A tryptophan sits in a helix near the C-terminus of this bacterial 4Fe-4S ferredoxin, marking one end of the site where a 67-residue minibinder was placed. Every structure and binding outcome described here was computed, and none was measured.

Target: MTKKNIVVIYFSGTNVTATYAKAIAKELTKLGNQVRDFNITPYASRQIPLAVEEYDGFIFGFPVYSDIAPGVVNEWLTKLDGKGKKCAMFFTYGGRTSGYAHFHTFQLLQHAGFQVEFSAEFPGPHTYNVGGWTALTDRPNSNDMDVARNFAALAIQRFSAPETSGFILQKPFGYKQAMDAKKNRPQRTERGWTNPVRSTETCDMCRLCETECPTQSFNADTGLSDFTTCIDCMHCVYICPQQVIKINEGMKGAYQKFLSDYCLTEEMMSAKKSKLITRSWEAAA

Starting binder: MKKETKEEKLIKKLSRSLIKQSSQLSYLKEVSDDKEEIQKLLDKVLKDIEIYDDKFPDYNNHPKVSF

The binder's first helix ran along the target from Ser260 to Lys275. Its second lay against that tryptophan, Trp281, and against Phe173, and a C-terminal loop reached Tyr262. Residues numbered above 67 are the target's, and the rest are the binder's unless I say otherwise. Each mutant was made from the current lead, initially the starting binder, and compared with it.

K20R/E36I/F67E changed Lys20, which rested on Cys263, Glu36, which lay against Trp281, and the terminal Phe67, which grazed His126, Phe258, Tyr262 and target Ser66. It was predicted to destabilize the complex. Arg20 and Ile36 kept the old partners, while Glu67 made a salt bridge with Arg96 but came close to target Asp67. Gln39 left Trp281 and Leu46 left Phe173. Charge repulsion and lost packing may have outweighed the salt bridge.

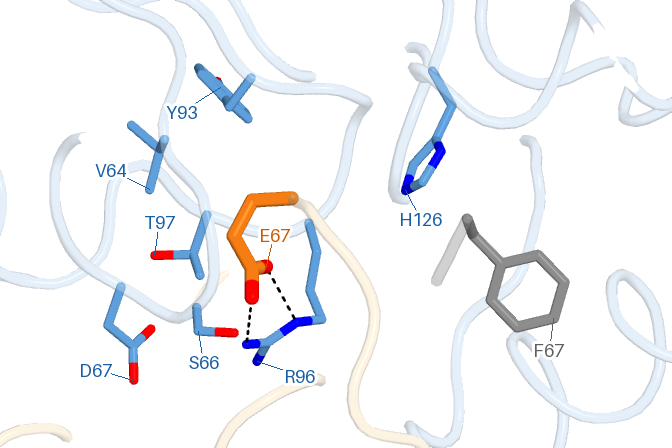
F67E near target Val64, Ser66, Asp67 and Arg96, with the old binder overlaid on the new pose; old side chains are gray, new ones orange and target residues blue. Dashes in these pictures mark polar contacts in a single prediction; a bond that most other predictions lack is treated as absent in the text.

R16E/S23L/L46I altered both helices. Arg16 hydrogen-bonded to the backbone of Ser260 and Asp261, Ser23 to that of Tyr262, and Leu46 nestled against Phe173 and Ala285. The predicted loss was large, with no reliable placement of the binder. Neither glutamate nor leucine can donate a side-chain hydrogen bond to a carbonyl, which could explain it, though the mutations were not tested separately.

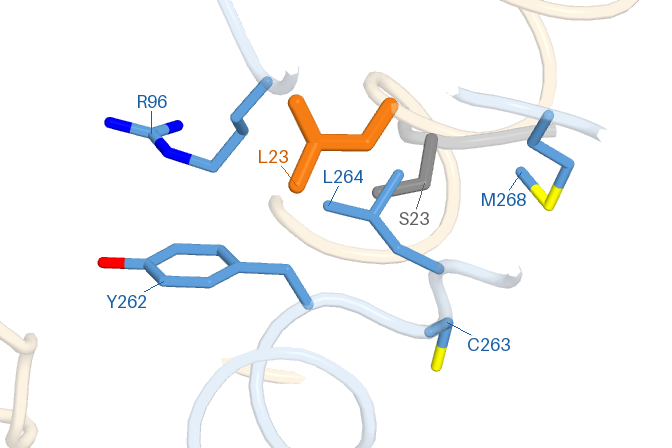
S23L beside target Tyr262, Cys263 and Leu264.

V31A/E36D/E50D shortened Val31, which brushed Ala271, Glu36 on Trp281, and Glu50, which lay over Phe173 and Gly174 and hydrogen-bonded to the glycine's backbone. This was predicted to destabilize the complex severely, and the binding mode became uncertain. The shorter side chains may have fallen short of their partners.

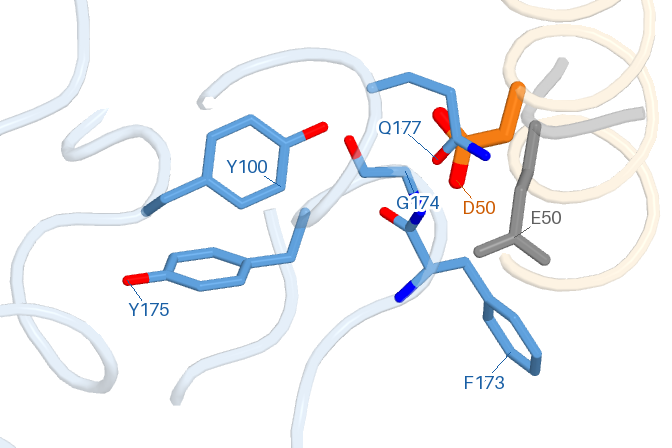
E50D, overlaid on the lead's pose, near target Phe173, Gly174 and Gln177.

In K20F/S23I/K29D, the first two positions both touched Cys263, with Ser23 also bonding to the Tyr262 backbone, while Lys29 sat near the similarly charged Lys275. A large predicted loss followed, without a dependable pose. The Ser23 hydroxyl was gone again, and bulkier side chains may have crowded Cys263.

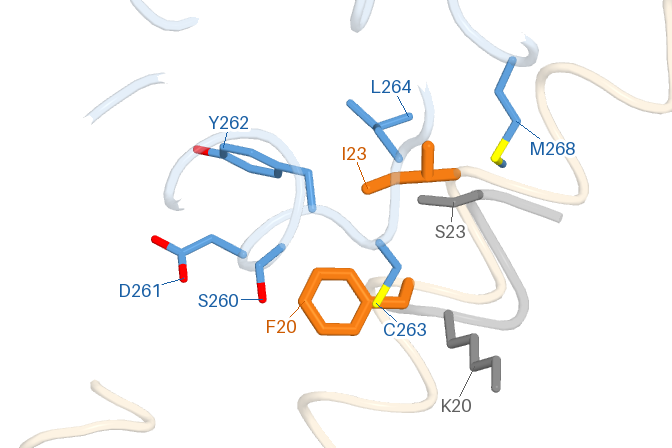
S23I and K20F, overlaid on the lead's pose, along target Ser260 to Leu264.

E36V/L46W/F67L replaced Glu36 on Trp281, Leu46 against Phe173 and Ala285, and the loosely held Phe67. The complex was predicted to be far less stable and could not be modelled with confidence. Tryptophan may have been too large for the leucine's place, but any of the three could have contributed.

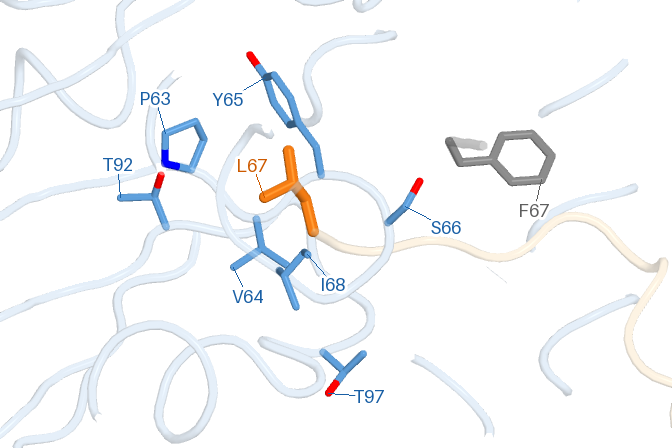
F67L, overlaid on the lead's pose, near target Val64, Tyr65 and Ser66.

S26F changed only Ser26, a first-helix residue that hydrogen-bonded to Lys272. It brought a large predicted loss and left no convincing pose. A phenyl ring cannot replace the hydroxyl's bond and probably needed more room than this spot offered.

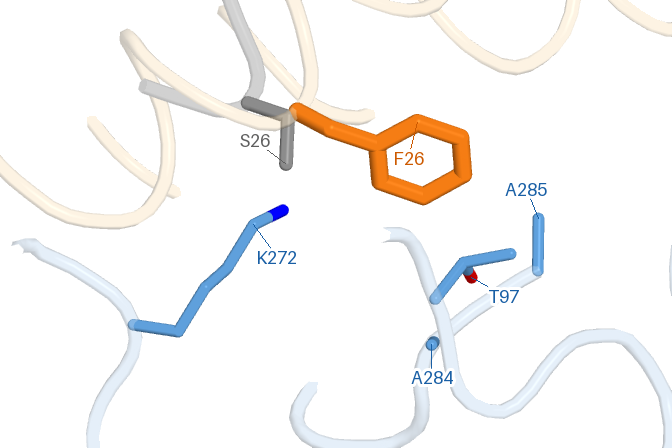
S26F near target Lys272, Ala284 and Ala285.

E50D then appeared alone, trimming one methylene from the glutamate that met Phe173 and the Gly174 backbone. It was predicted to destabilize the complex greatly, leaving the binder's position unresolved. Since the charge was unchanged, reach or aspartate's poorer fit in a helix seems the likely cause. This mutation could by itself account for the V31A/E36D/E50D result.

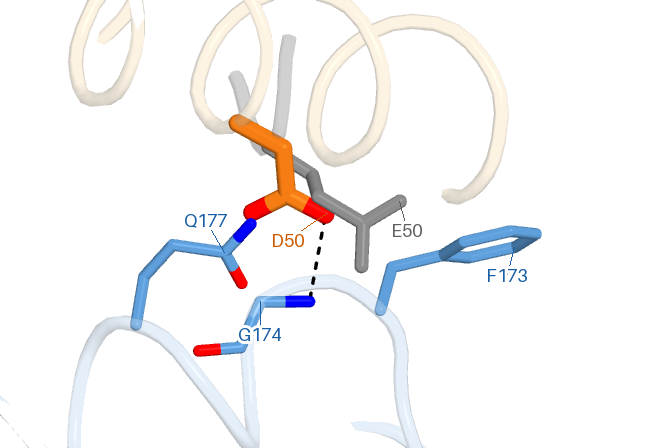
E50D beside target Phe173, Gly174 and Gln177.

L46F/E50Y/K64E put aromatic rings in place of Leu46 and Glu50, both on Phe173, and reversed the charge of Lys64, a loop residue with no lasting contact. The predicted loss was again large, and no trustworthy pose emerged. The rings may have crowded Phe173, and tyrosine probably could not reproduce the glutamate's bond to Gly174.

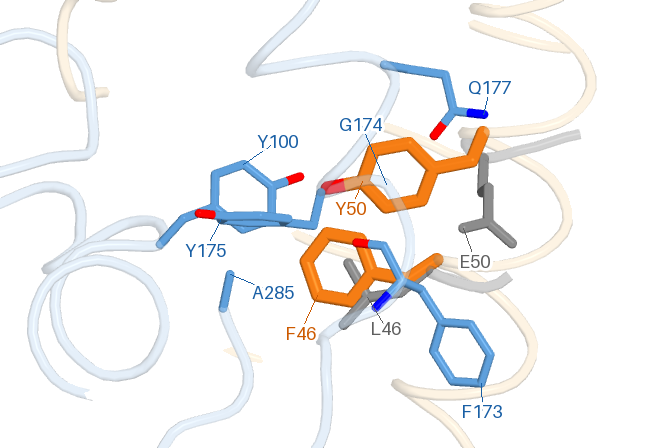
E50Y and L46F, overlaid on the lead's pose, near target Phe173, Gly174 and Ala285.

E36M/Q39L/K47F made the second helix more hydrophobic where Glu36 and Gln39 met Trp281 and Lys47 met Phe173. It was predicted to destabilize the complex badly, with no well-defined arrangement. Long polar side chains can lay their methylenes on a ring while keeping their tips in water, which may have suited these positions better.

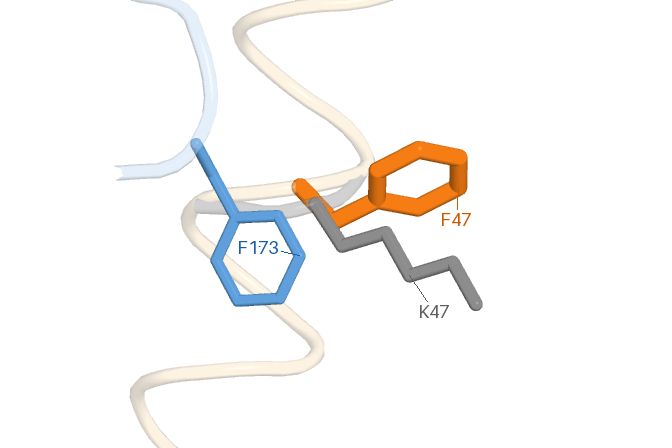
K47F, overlaid on the lead's pose, beside target Phe173.

E30N/E36Q/F67V revisited Glu36 on Trp281 and the peripheral Phe67, and also changed Glu30. That glutamate pressed against Ala271 and Lys272, hydrogen-bonded to Lys273 and formed a salt bridge with Lys275. The outcome was a large predicted loss with an uncertain pose. A shorter, neutral asparagine would give up the salt bridge, making it a plausible culprit.

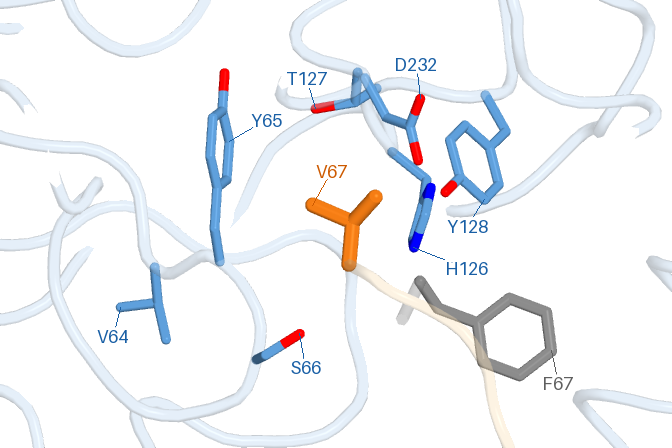
F67V near target Ser66, His126 and Tyr128.

E30P/K35S/F67W replaced the same Glu30, along with Lys35, which lay on Trp281 close to Lys273, and the lightly engaged Phe67. Here too the prediction was for strong destabilization, without a credible docked structure. Proline lacks the charge and may also have distorted the first helix, although its effect was not isolated.

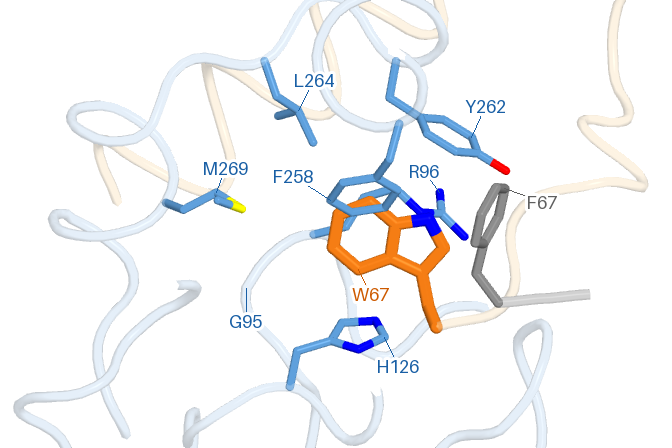
F67W, overlaid on the lead's pose, near target His126, Phe258 and Tyr262.

K29D on its own put an acid where Lys29 had faced the positive charge of Lys275. It gave a predicted loss. Asp29 found no stable partner, and the binder shifted, taking Ser23 off Cys263 and Glu36 off Trp281. The short aspartate apparently could not exploit the nearby lysine. The loss was milder than with K20F/S23I/K29D, suggesting that the other mutations there had added to it.

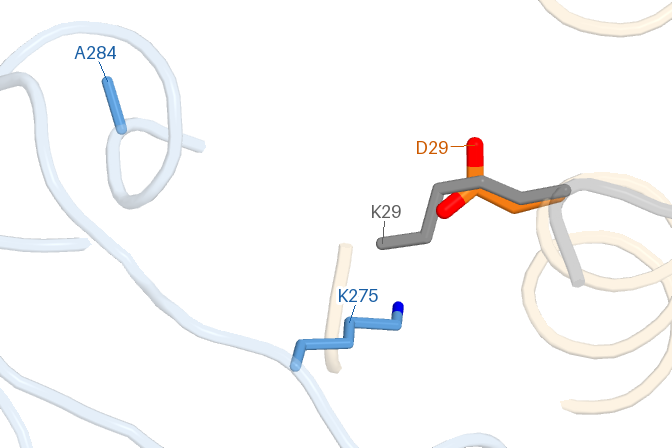
K29D near target Lys275 and Ala284.

H62Y enlarged a loop histidine that only skimmed Tyr100 and Ala178. It was predicted to destabilize the complex sharply, and the binder had no assured position. Such faint contacts do not explain so large an effect, though the loop may have needed histidine's size or ring nitrogens.

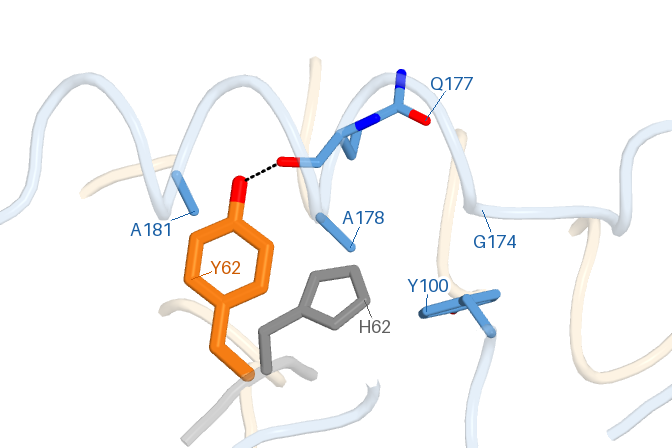
H62Y near target Tyr100, Gln177 and Ala178.

Q24A cut back a first-helix glutamine that made glancing contact with Met268. It was predicted to stabilize the complex and became the current lead. Ala24 still only brushed Met268, but Tyr27 now packed against Glu267, and Phe67 settled on Trp193 with a backbone hydrogen bond. The benefit was probably indirect, perhaps from alanine's preference for helices or from room freed for Tyr27.

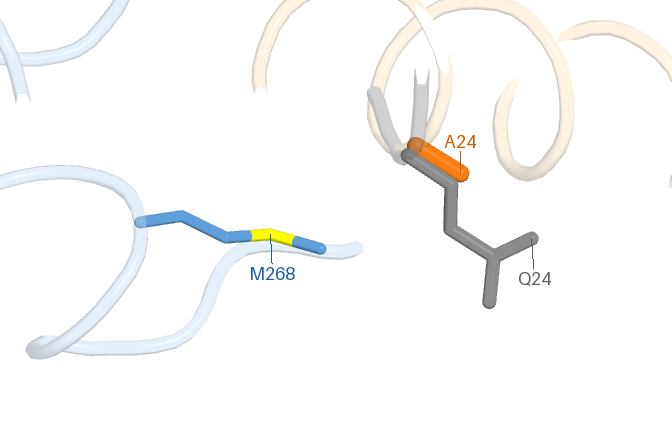
Q24A beside target Met268.

L42F/N61I/F67Y was built on that lead. Leu42 scarcely reached Ala285, Asn61 had no regular partner, and Phe67 now lay among Trp133, Trp193, Thr194, Met251 and Ala254. The result was a predicted gain, and all three mutations were carried forward. Phe42 packed against Ala285, while Ile61 remained unengaged. Tyr67 sat among Trp133, Phe258 and Tyr262 and hydrogen-bonded to Asp261. A ring with a hydroxyl seems well suited to an aromatic patch edged by an acid, but the credit cannot be divided.

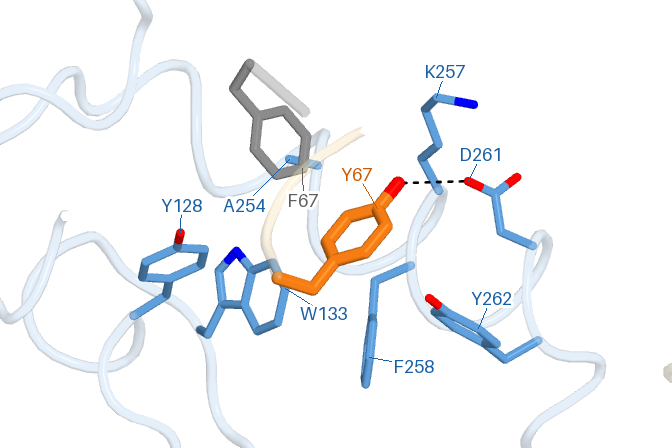
F67Y among target Trp133, Phe258, Asp261 and Tyr262, with the old binder overlaid on the new pose.

Y52F/P63G/S66N changed Tyr52, which had no persistent target contact, Pro63, which rested on Tyr262, and binder Ser66, which hydrogen-bonded to target Ser66. It was predicted to stabilize the complex and took over as the current lead. Phe52 stayed out of the interface, and Gly63 lightly touched Ala181 and Arg185. Asn66 kept the bond to target Ser66 and added one to Arg185, while Asn60 bonded to the Gln177 backbone. Glycine may have let the loop resettle as the longer amide reached the arginine, though neither was tested alone.

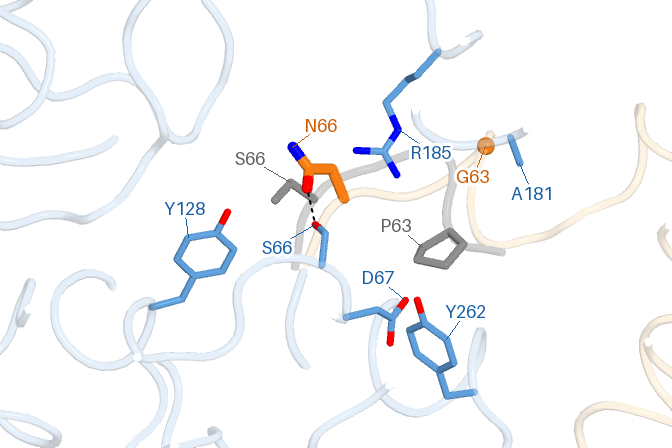
S66N and P63G near target Ser66, Ala181, Arg185 and Tyr262.

That mutant was the best overall, carrying Q24A/L42F/Y52F/N61I/P63G/S66N/F67Y, with a confidently modelled interface and a large predicted gain over the start.

Its sequence: MKKETKEEKLIKKLSRSLIKQSSALSYLKEVSDDKEEIQKLFDKVLKDIEIFDDKFPDYNIHGKVNY

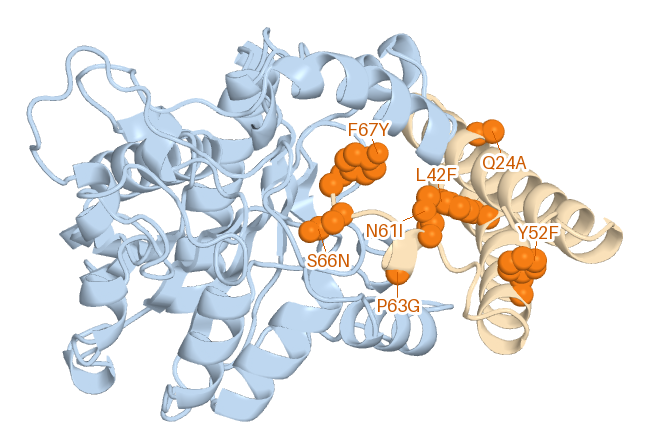
The whole final complex, with the target pale blue, the binder pale orange and side chains that differ from the start as orange spheres.

For this target, the predictions favor a binder that keeps the polar contacts of its helices. On the first helix, that means donors at Arg16 and Ser23 for the Ser260 to Tyr262 backbone, a small hydroxyl at Ser26 for Lys272, Tyr27 against Glu267 and Met268, and a long acid at Glu30 for Lys275. Lys29 reached the backbone of Trp281 and Ala284 in the best design, and alanine was preferred to glutamine at position 24. On the second helix, they favor long polar side chains on Trp281, phenylalanine at 42 against Ala285, leucine at 46 on Phe173, and a full-length glutamate at 50 for Gly174.

The loop was where most of the retained mutations fell. There the models favor His62, which ended up bonded to target Asp67, a flexible Gly63, an amide at 66 for Arg185, and tyrosine at 67 for the aromatic patch beside Asp261, though the last three arrived only in combinations. The clearest things to avoid, each a predicted loss on its own, are phenylalanine at 26, aspartate at 29 or 50, and tyrosine at 62. Combined mutants also argue, less directly, against removing the Ser23 hydroxyl or the Glu30 charge and against adding bulk over Phe173.